Substitutions in a minibinder against (3S)-malyl-CoA thioesterase

The target, (3S)-malyl-CoA thioesterase from Burkholderiales, possibly as a single domain: MPIRWGDMDAMGHVNNTVYFRYIESARIAWLEQLGALPDPAGASEGPVIVNAHCSFLKQLTYPGEIEVSTFAGAPGRSSIEVSHEIRLVGADGEAGALHAEGGAKMVWVDFKAEKSRPWPERLRALLPATGK

The starting 85-residue minibinder: GKKDEPRLSVVRLEPDKKNKGKKRALVLLRFPMRRVKAPSGKSGEKPLASVTYAAEVLEEELTDELLEELRKRFEKAYRKWEARQ

Predicted starting complex, target first:
């Protein structure tokens, strides 16, 4: 896979597409921690990203240390929405202003049937309860 | 168990031609999931949250000492993040 041009400019600024990579990594880690990643040996169902967005509020500079937070509320029948925040980490551990925010909607899919299904009960039990 | 401890990992990055061919790595520290208070004005159960800290370093700079320094710094940042929740 070719190396992406422009990940860092001469002034040390991080290209906007790098923020999507940071958020994607955090989302994958979130799914792993939840136990939702499909078995690579041939899982028949799993999460699929149906949309994603990112708002770039302030430039990140290199070198820098960042904090990526992921939040999920109550799921829908087949969907979970997560949000992300990116902040710089200062020398004293203080997180600065919000540099980027994003989110994604993930749907549980039966890959053979090509249709959505409810998230497994095992995973739903770890998430906030759906509103009553 | 190790479920309460943050997990440190190192991801080596493909060289960027703008970086003069120097190899880079991403040091990641991931903290366990936890419930946090809902944002102001939101109702419902507490959201499930997690946080990951990252630093991009030159691969030649990777030493046990650097990793421990980053771990300590990220753990300090996590306690402040936790306090904001």
């Amino acid at each position: 896979m070719p190396i992406r041009w422009g990940d860092m400019d001469a002034m040390g600024h991080v290209n906007n597409t790098v923020y999507f990579r940071y958020i994607e990594s955090a989302r994958i880690a979130w799914l792993e921690q939840l136990g939702a990643l499909p078995d690579p040996a041939g899982a028949s169902e799993g999460p699929v990203i149906v949309n994603a967005h990112c708002s770039f509020l302030k430039q990140l500079t290199y070198p820098g240390e960042i904090e990526v937070s992921t939040f999920a509320g109550a799921p829908g029948r087949s969907s979970i929405e997560v949000s992300h925040e990116i902040r710089l980490v200062g020398a004293d551990g203080e997180a600065g202003a919000l540099h980027a925010e994003g989110g994604a909607k993930m749907v549980w899919v039966d890959f053979k049937a090509e249709k959505s299904r409810p998230w497994p009960e095992r995973l739903r039990a770890l998430l906030p309860a759906t509103g009553k | 168990g190790k479920k309460d401890e943050p997990r440190l990992s190192v991801v080596r990055l493909e060289p960027d031609k703008k970086n003069k061919g120097k190899k880079r790595a991403l040091v990641l520290l991931r903290f366990p999931m936890r419930r946090v208070k809902a944002p102001s004005g939101k109702s419902g159960e507490k959201p499930l949250a997690s946080v990951t800290y990252a630093a991009e370093v030159l691969e030649e700079e990777l030493t046990d000492e650097l990793l421990e320094e980053l771990r300590k710094r990220f753990e300090k940042a996590y306690r402040k993040w936790e306090a904001r929740q």

The site centres on a target strand running from Glu65 to Ala72, flanked by a helix carrying Trp30 and Gln33 and by loops around Gly93 and Pro128. Binder residues 48 to 54 pair with that strand through backbone hydrogen bonds. All structures and binding outcomes here come from computation, not experiment. Each mutant is made from, and compared with, the current lead, initially the starting design. Substitutions are always in the binder.

1. Binder Glu45 lies against target Pro128 and Ala129, hydrogen-bonding to the latter's backbone, and binder Lys76 touches target Asp92. What does p.Glu45Asp/p.Lys76Tyr do? The pair is predicted to diminish binding and is dropped. No reliable binding geometry emerges. A shorter acid might miss the backbone, or removing a positive charge beside Asp92 might matter.

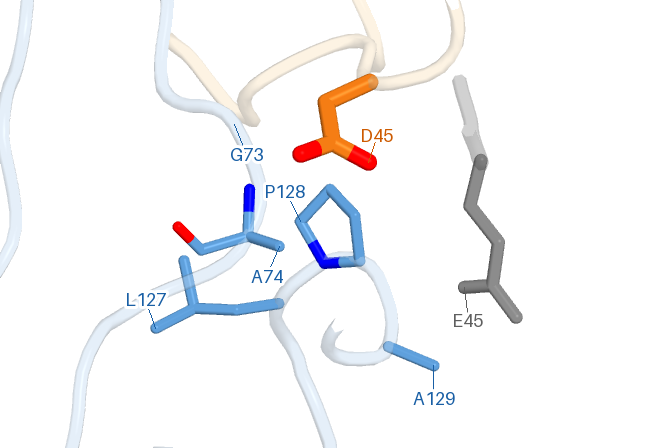
Substitution p.Glu45Asp, overlaid on the earlier design's pose near target Pro128 and Ala129, with the old side chain gray, the new one orange and target residues blue. Throughout, dashed lines are the polar contacts of just the one model drawn; a bond that most other predictions lack is treated as absent in the text.

2. Binder Met33, in a loop, rests against target Trp30, Gln33 and Leu34. How does p.Met33Leu fare? Binding is predicted to diminish, so the lead stands. The mutant's placement is uncertain, leaving no contacts to explain why such a conservative exchange loses ground here.

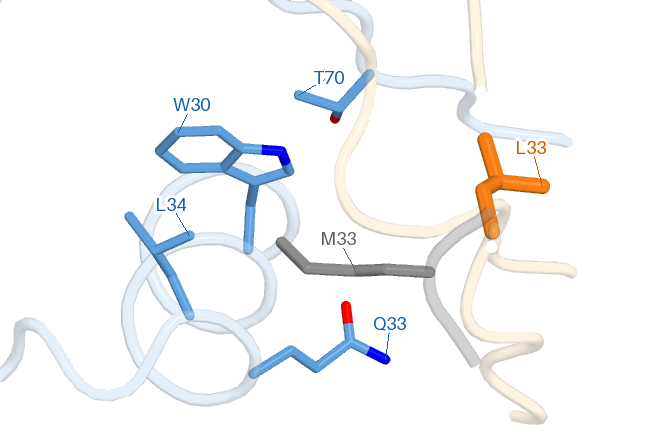
Substitution p.Met33Leu, overlaid on the earlier design's pose beside target Trp30, Gln33 and Leu34.

3. Binder Pro47, on the pairing strand, only grazes target Ala72 and Pro128, while binder loop residue Thr63 has no consistent target contact. What follows from p.Pro47Trp/p.Thr63Ser? This mutant is predicted to boost binding and becomes the current lead. Trp47 lies against target Phe71, Ala72 and Gly73, whereas Ser63 stays uninvolved. An aromatic ring covering this largely nonpolar patch is a plausible cause, though neither substitution is tested alone.

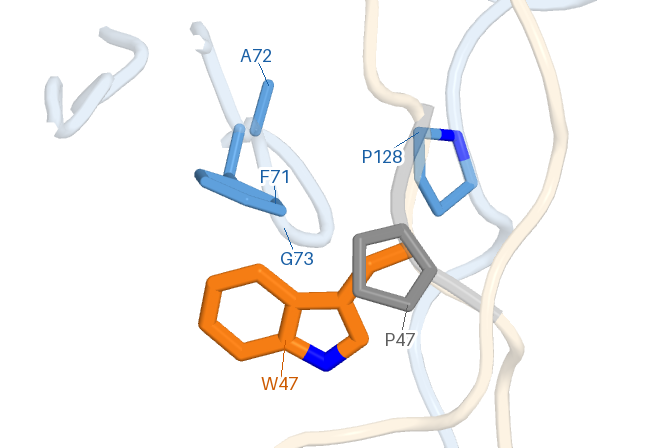
Substitution p.Pro47Trp beside target Phe71, Ala72 and Gly73.

4. Binder Met33 contacts target Trp30, Gln33 and Leu34; binder helix residue Arg84 forms a salt bridge with target Glu67 but sits near the like charge of target Arg87. What is the effect of p.Met33Leu/p.Arg84Lys? A boost in binding is predicted, and both substitutions are carried forward. Leu33 keeps methionine's partners, Lys84 makes no lasting contact, and binder Arg7 gains a salt bridge with target Glu32. Relief of repulsion may help. Since Leu33 fared differently in mutant 2, its effect appears to depend on the surrounding sequence.

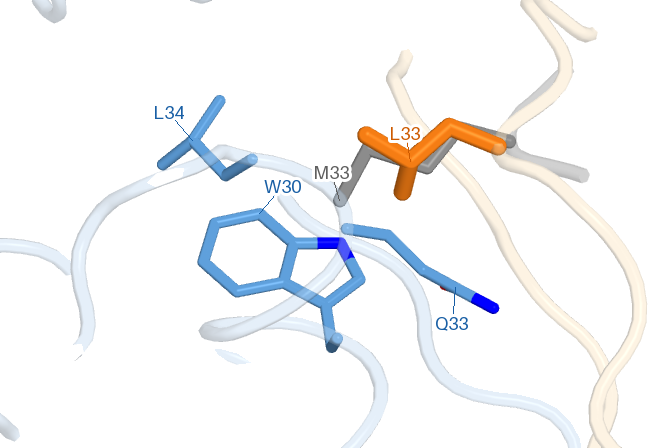
Substitution p.Met33Leu beside target Trp30, Gln33 and Leu34.

5. In the current lead, binder Glu45 touches target Ala129, and Trp81 in the binder's helix meets target Phe71. How does p.Glu45Gln/p.Trp81His compare? It is predicted to diminish binding sharply and is set aside. Both new side chains merely brush the target, and His81 does not keep the Phe71 contact. Losing a broad aromatic surface could account for this, but Gln45 may contribute.

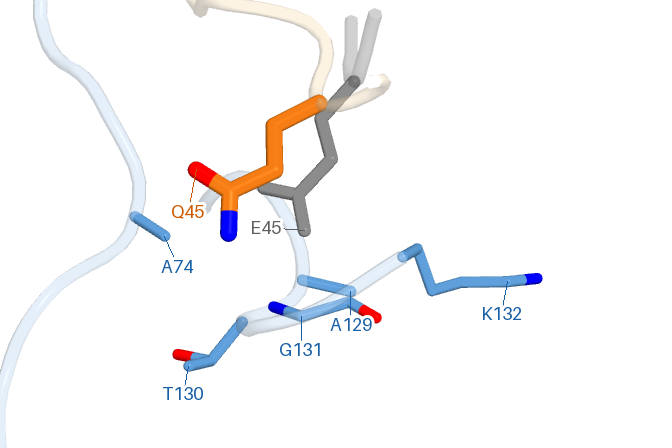
Substitution p.Glu45Gln near target Ala74, Ala129, Thr130 and Gly131.

6. Binder Leu48 shares a backbone hydrogen bond with target Ala72 and leans on target Pro128. What happens with p.Leu48Glu? Predicted binding diminishes greatly, and leucine stays. Glu48 preserves both contacts, but binder Leu33 loses target Trp30, and binder Arg35 loses its hydrogen bond to the backbone of target Leu126. The likely problem is a charge in a hydrophobic corner, where little compensates for shedding water.

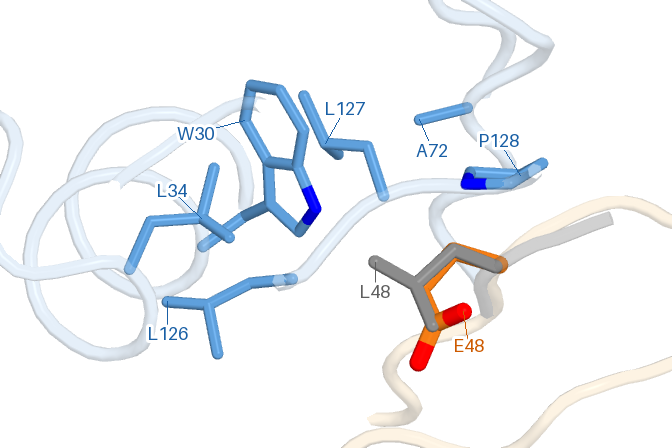
Substitution p.Leu48Glu among target Trp30, Leu34, Ala72, Leu126 and Pro128.

7. Binder Phe31 hydrogen-bonds through its backbone to target Gln33, and binder Leu48 contacts target Ala72 and Pro128. Where does p.Phe31Ile/p.Leu48Ala leave the design? The mutant is predicted to diminish binding severely and is not kept. It cannot be placed on the target with confidence. Alanine may underfill the corner that leucine occupies, although Ile31 could equally be responsible.

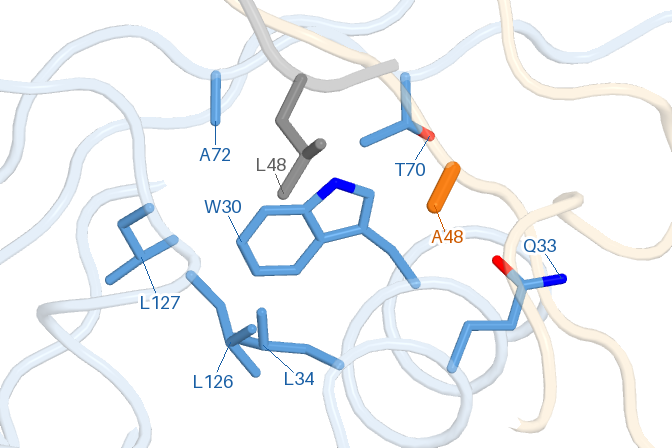
Substitution p.Leu48Ala, overlaid on the earlier design's pose near target Trp30, Leu34 and Ala72.

8. Binder Thr52 pairs its backbone with target Val68 and touches Ala26 on the target helix. What does p.Thr52Leu bring? This single substitution is predicted to boost binding, making it the current lead. Leu52 keeps both interactions and also reaches target Ser25. A longer, nonpolar side chain probably fills the space between target strand and helix more completely.

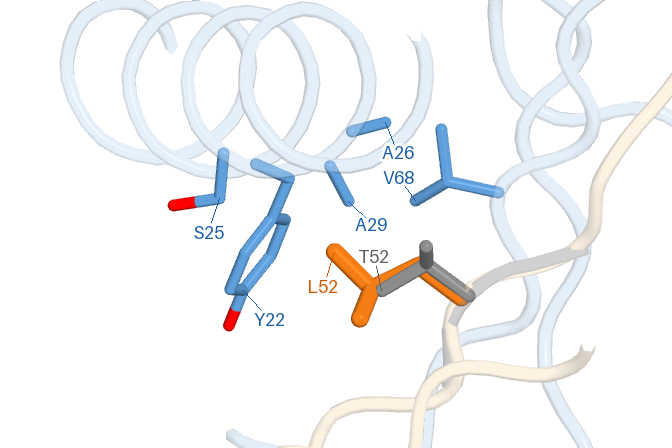
Substitution p.Thr52Leu beside target Ser25, Ala26 and Val68.

9. Binder Phe31 has its backbone bond to target Gln33, while binder Lys46 only skims target Pro128. How does p.Phe31Ile/p.Lys46Glu turn out? Binding is predicted to diminish steeply, and the mutant is discarded. No dependable complex is modelled. Ile31 is shared with mutant 7, suggesting that the phenyl ring may support the binder's local shape, but the charge reversal at 46 is another candidate.

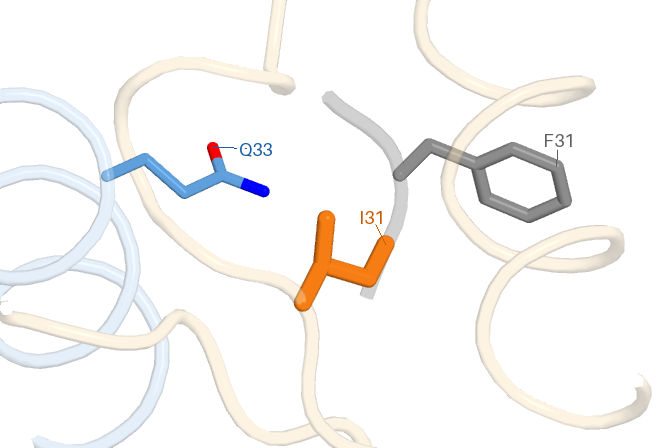
Substitution p.Phe31Ile, overlaid on the earlier design's pose beside target Gln33.

10. Binder Trp47 covers target Phe71, Ala72 and Gly73, and binder Ser50 pairs its backbone with target Thr70. What comes of p.Trp47Tyr/p.Ser50Leu? Predicted binding is essentially unchanged, so the lead is retained. Tyr47 covers the same patch, and Leu50 adds contacts with target Ala29, Trp30 and Gln33. These gains may be offset nearby, where binder Arg30 loses its salt bridge to target Glu32 and binder Phe31 its bond to target Gln33.

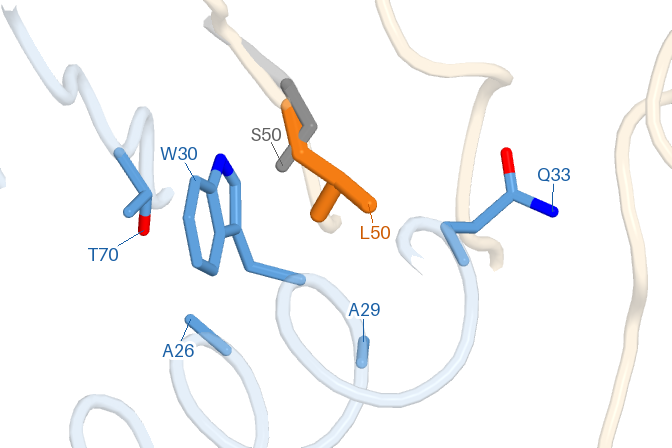
Substitution p.Ser50Leu beside target Ala29, Trp30, Gln33 and Thr70.

11. Binder Arg7 forms a salt bridge with target Glu32, and binder Val36 sits against target Phe71. What is the result of p.Arg7Tyr/p.Val36Ala? The combination is predicted to diminish binding markedly and goes no further. Its position on the target is unresolved. Tyrosine cannot form the salt bridge and alanine offers less nonpolar surface, so either could be at fault.

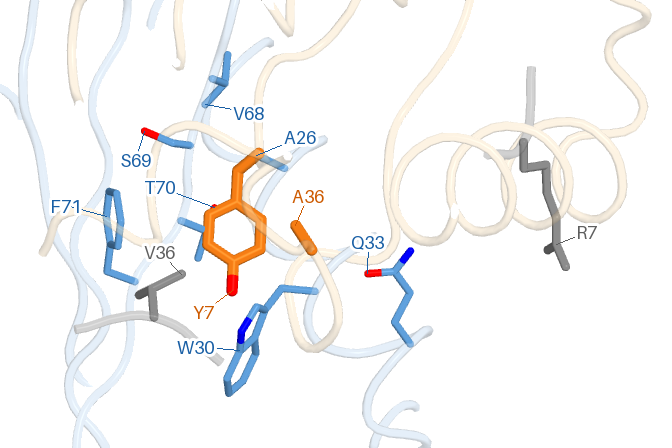
Substitutions p.Arg7Tyr/p.Val36Ala, overlaid on the earlier design's pose with target Trp30, Gln33 and Phe71.

12. Binder Trp47 lies over target residues 71 to 73; binder Tyr53 hydrogen-bonds to target Glu67 and rests against it and target Val89. How does p.Trp47Tyr/p.Tyr53Phe perform? Binding is predicted to diminish, and neither substitution is adopted. Both rings keep their packing partners, but Phe53 lacks the hydroxyl that bonds to Glu67. That is the likelier cause, since Tyr47 also appears in the neutral mutant 10, though the two are not separated.

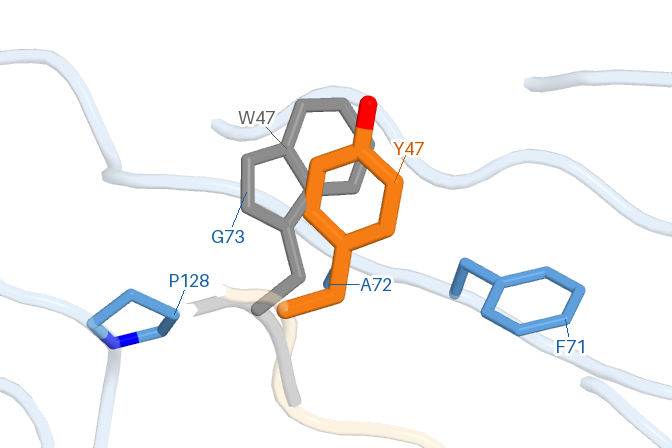
Substitution p.Trp47Tyr beside target Phe71, Ala72 and Gly73.

13. Binder Ala49, on the pairing strand, touches target Phe71, and binder helix residue Phe74 touches target Glu65. What does p.Ala49Lys/p.Phe74Leu do? It is predicted to diminish binding substantially, leaving the lead in place. The model settles on no trustworthy arrangement. A long, charged lysine may fit poorly beside Phe71, or the smaller Leu74 may give the binder's helix less support.

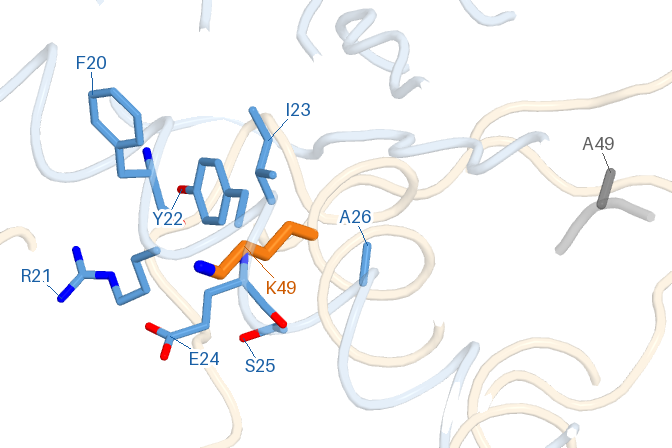
Substitution p.Ala49Lys, overlaid on the earlier design's pose, with target Phe20 through Ala26 drawn.

14. Binder Leu52 contacts target Ser25 and Ala26 and pairs with target Val68. What is the effect of p.Leu52Trp? Tryptophan is predicted to diminish binding, so leucine remains. Trp52 keeps the backbone bond and meets target Tyr22, Ala26 and Val68, but not Ser25. Binder Arg30, Arg73 and Ala77 also lose contacts, suggesting that the ring is bulky enough to shift the binder.

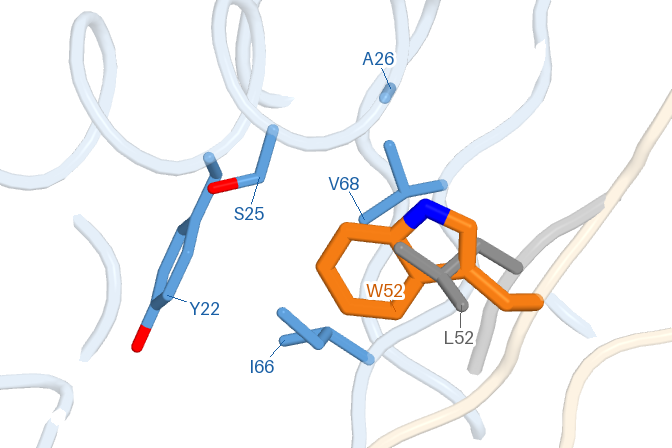
Substitution p.Leu52Trp among target Tyr22, Ser25, Ala26 and Val68.

15. Binder Phe31 bonds through its backbone to target Gln33, and the side chain of binder Leu52 meets target Ser25 and Ala26. How does p.Phe31Trp/p.Leu52Lys fare? Predicted binding is greatly diminished, and the mutant is rejected. Both backbone bonds survive, but Lys52 loses leucine's packing against the target helix. A charged side chain probably suits this space poorly, although Trp31 cannot be cleared.

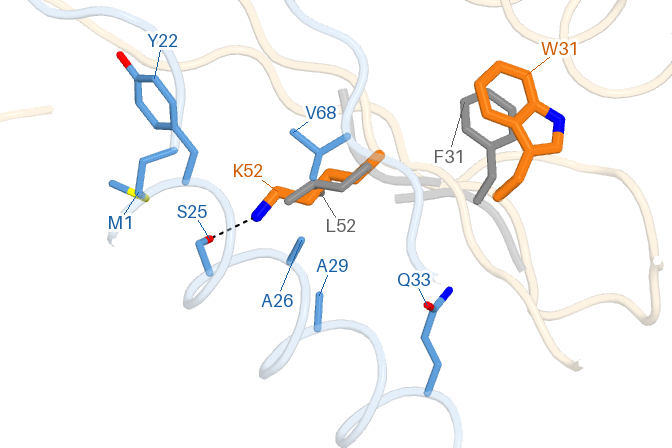
Substitutions p.Phe31Trp/p.Leu52Lys with target Ser25, Ala26, Gln33 and Val68.

16. Ala77, in the binder's helix, shares a backbone hydrogen bond with Gly93 in a target loop. What follows from p.Ala77Leu? The substitution is predicted to diminish binding strongly and is not retained. Leu77 touches target Val89, Gly93 and Glu94, yet the backbone bond disappears, as does the one from binder Lys76 to the backbone of target Asp92. The extra bulk seems to hold the loop away from the helix.

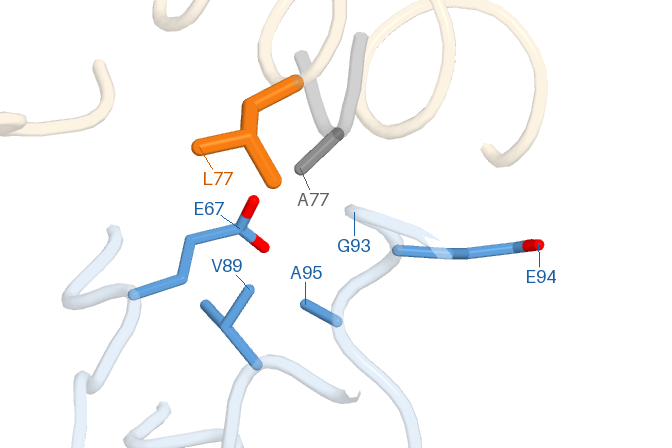
Substitution p.Ala77Leu beside target Val89, Gly93 and Glu94.

17. Binder Tyr53 engages target Glu67 and Val89, while the binder's terminal Gln85 only brushes target Phe71. What happens with p.Tyr53Lys/p.Gln85Tyr? Binding is predicted to diminish heavily, so the lead holds. No convincing bound structure is obtained. Lysine could in principle pair with Glu67, but lacks the flat ring that rests on Val89; an effect of Tyr85 is also possible.

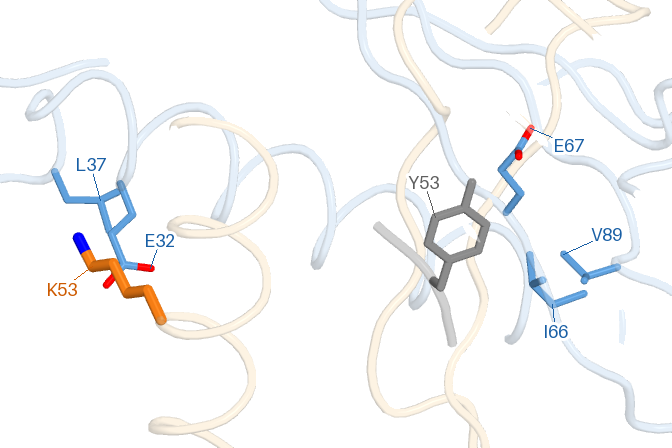
Substitution p.Tyr53Lys, overlaid on the earlier design's pose near target Glu67 and Val89.

18. Binder Ser50 contributes a backbone hydrogen bond to target Thr70. How does p.Ser50Gln compare? It is predicted to diminish binding, and serine is kept. Gln50 preserves that bond, adds one to the backbone of target Ala26 and touches target Trp30, but binder Leu52 loses target Ser25 and binder Ala77 its bond to target Gly93. As with Leu50, a larger side chain seems to gain local contacts at the expense of others.

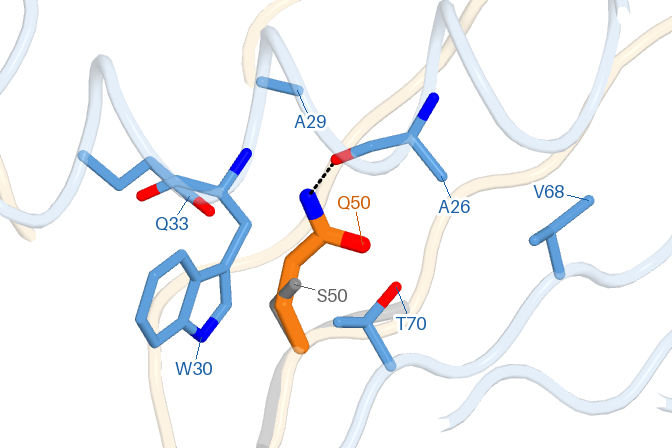
Substitution p.Ser50Gln beside target Ala26, Trp30 and Thr70.

The best design is mutant 8, which carries p.Met33Leu/p.Pro47Trp/p.Thr52Leu/p.Thr63Ser/p.Arg84Lys. Its interface is modelled with confidence, and it is predicted to bind far better than the starting design.

Its sequence: GKKDEPRLSVVRLEPDKKNKGKKRALVLLRFPLRRVKAPSGKSGEKWLASVLYAAEVLEEELSDELLEELRKRFEKAYRKWEAKQ

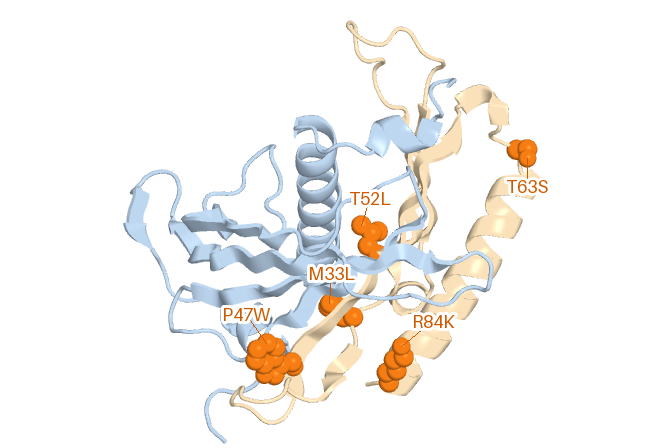
The whole final complex, with the target pale blue, the binder pale orange and side chains that differ from the start as orange spheres.

The predictions favor a binder strand whose residues 48, 50, 52 and 54 pair with the backbone of target Ala72, Thr70, Val68 and Ile66. Along it, they favor an aromatic ring at 47 over target Phe71, leucine at 48 beside target Pro128, a medium-sized nonpolar side chain at 52 against target Ser25 and Ala26, and tyrosine at 53 for target Glu67 and Val89. Enlarging binder Ser50 brings no net predicted gain.

Around the strand, the favored design keeps binder Val36, Ala49 and Trp81 against target Phe71, and a small residue at 77 so that its helix can approach target Gly93. Binder Arg7 and Arg30 pair with target Glu32, binder Arg73 with target Glu65 and binder Lys80 with target Glu94, although these are not tested individually.

The clearest things to avoid, going by the predictions, are an acid at 48, a bulky ring at 52 and a larger side chain at 77. Lysine at 49, 52 or 53 and replacement of binder Phe31 also look unfavorable, but that evidence comes only from paired substitutions.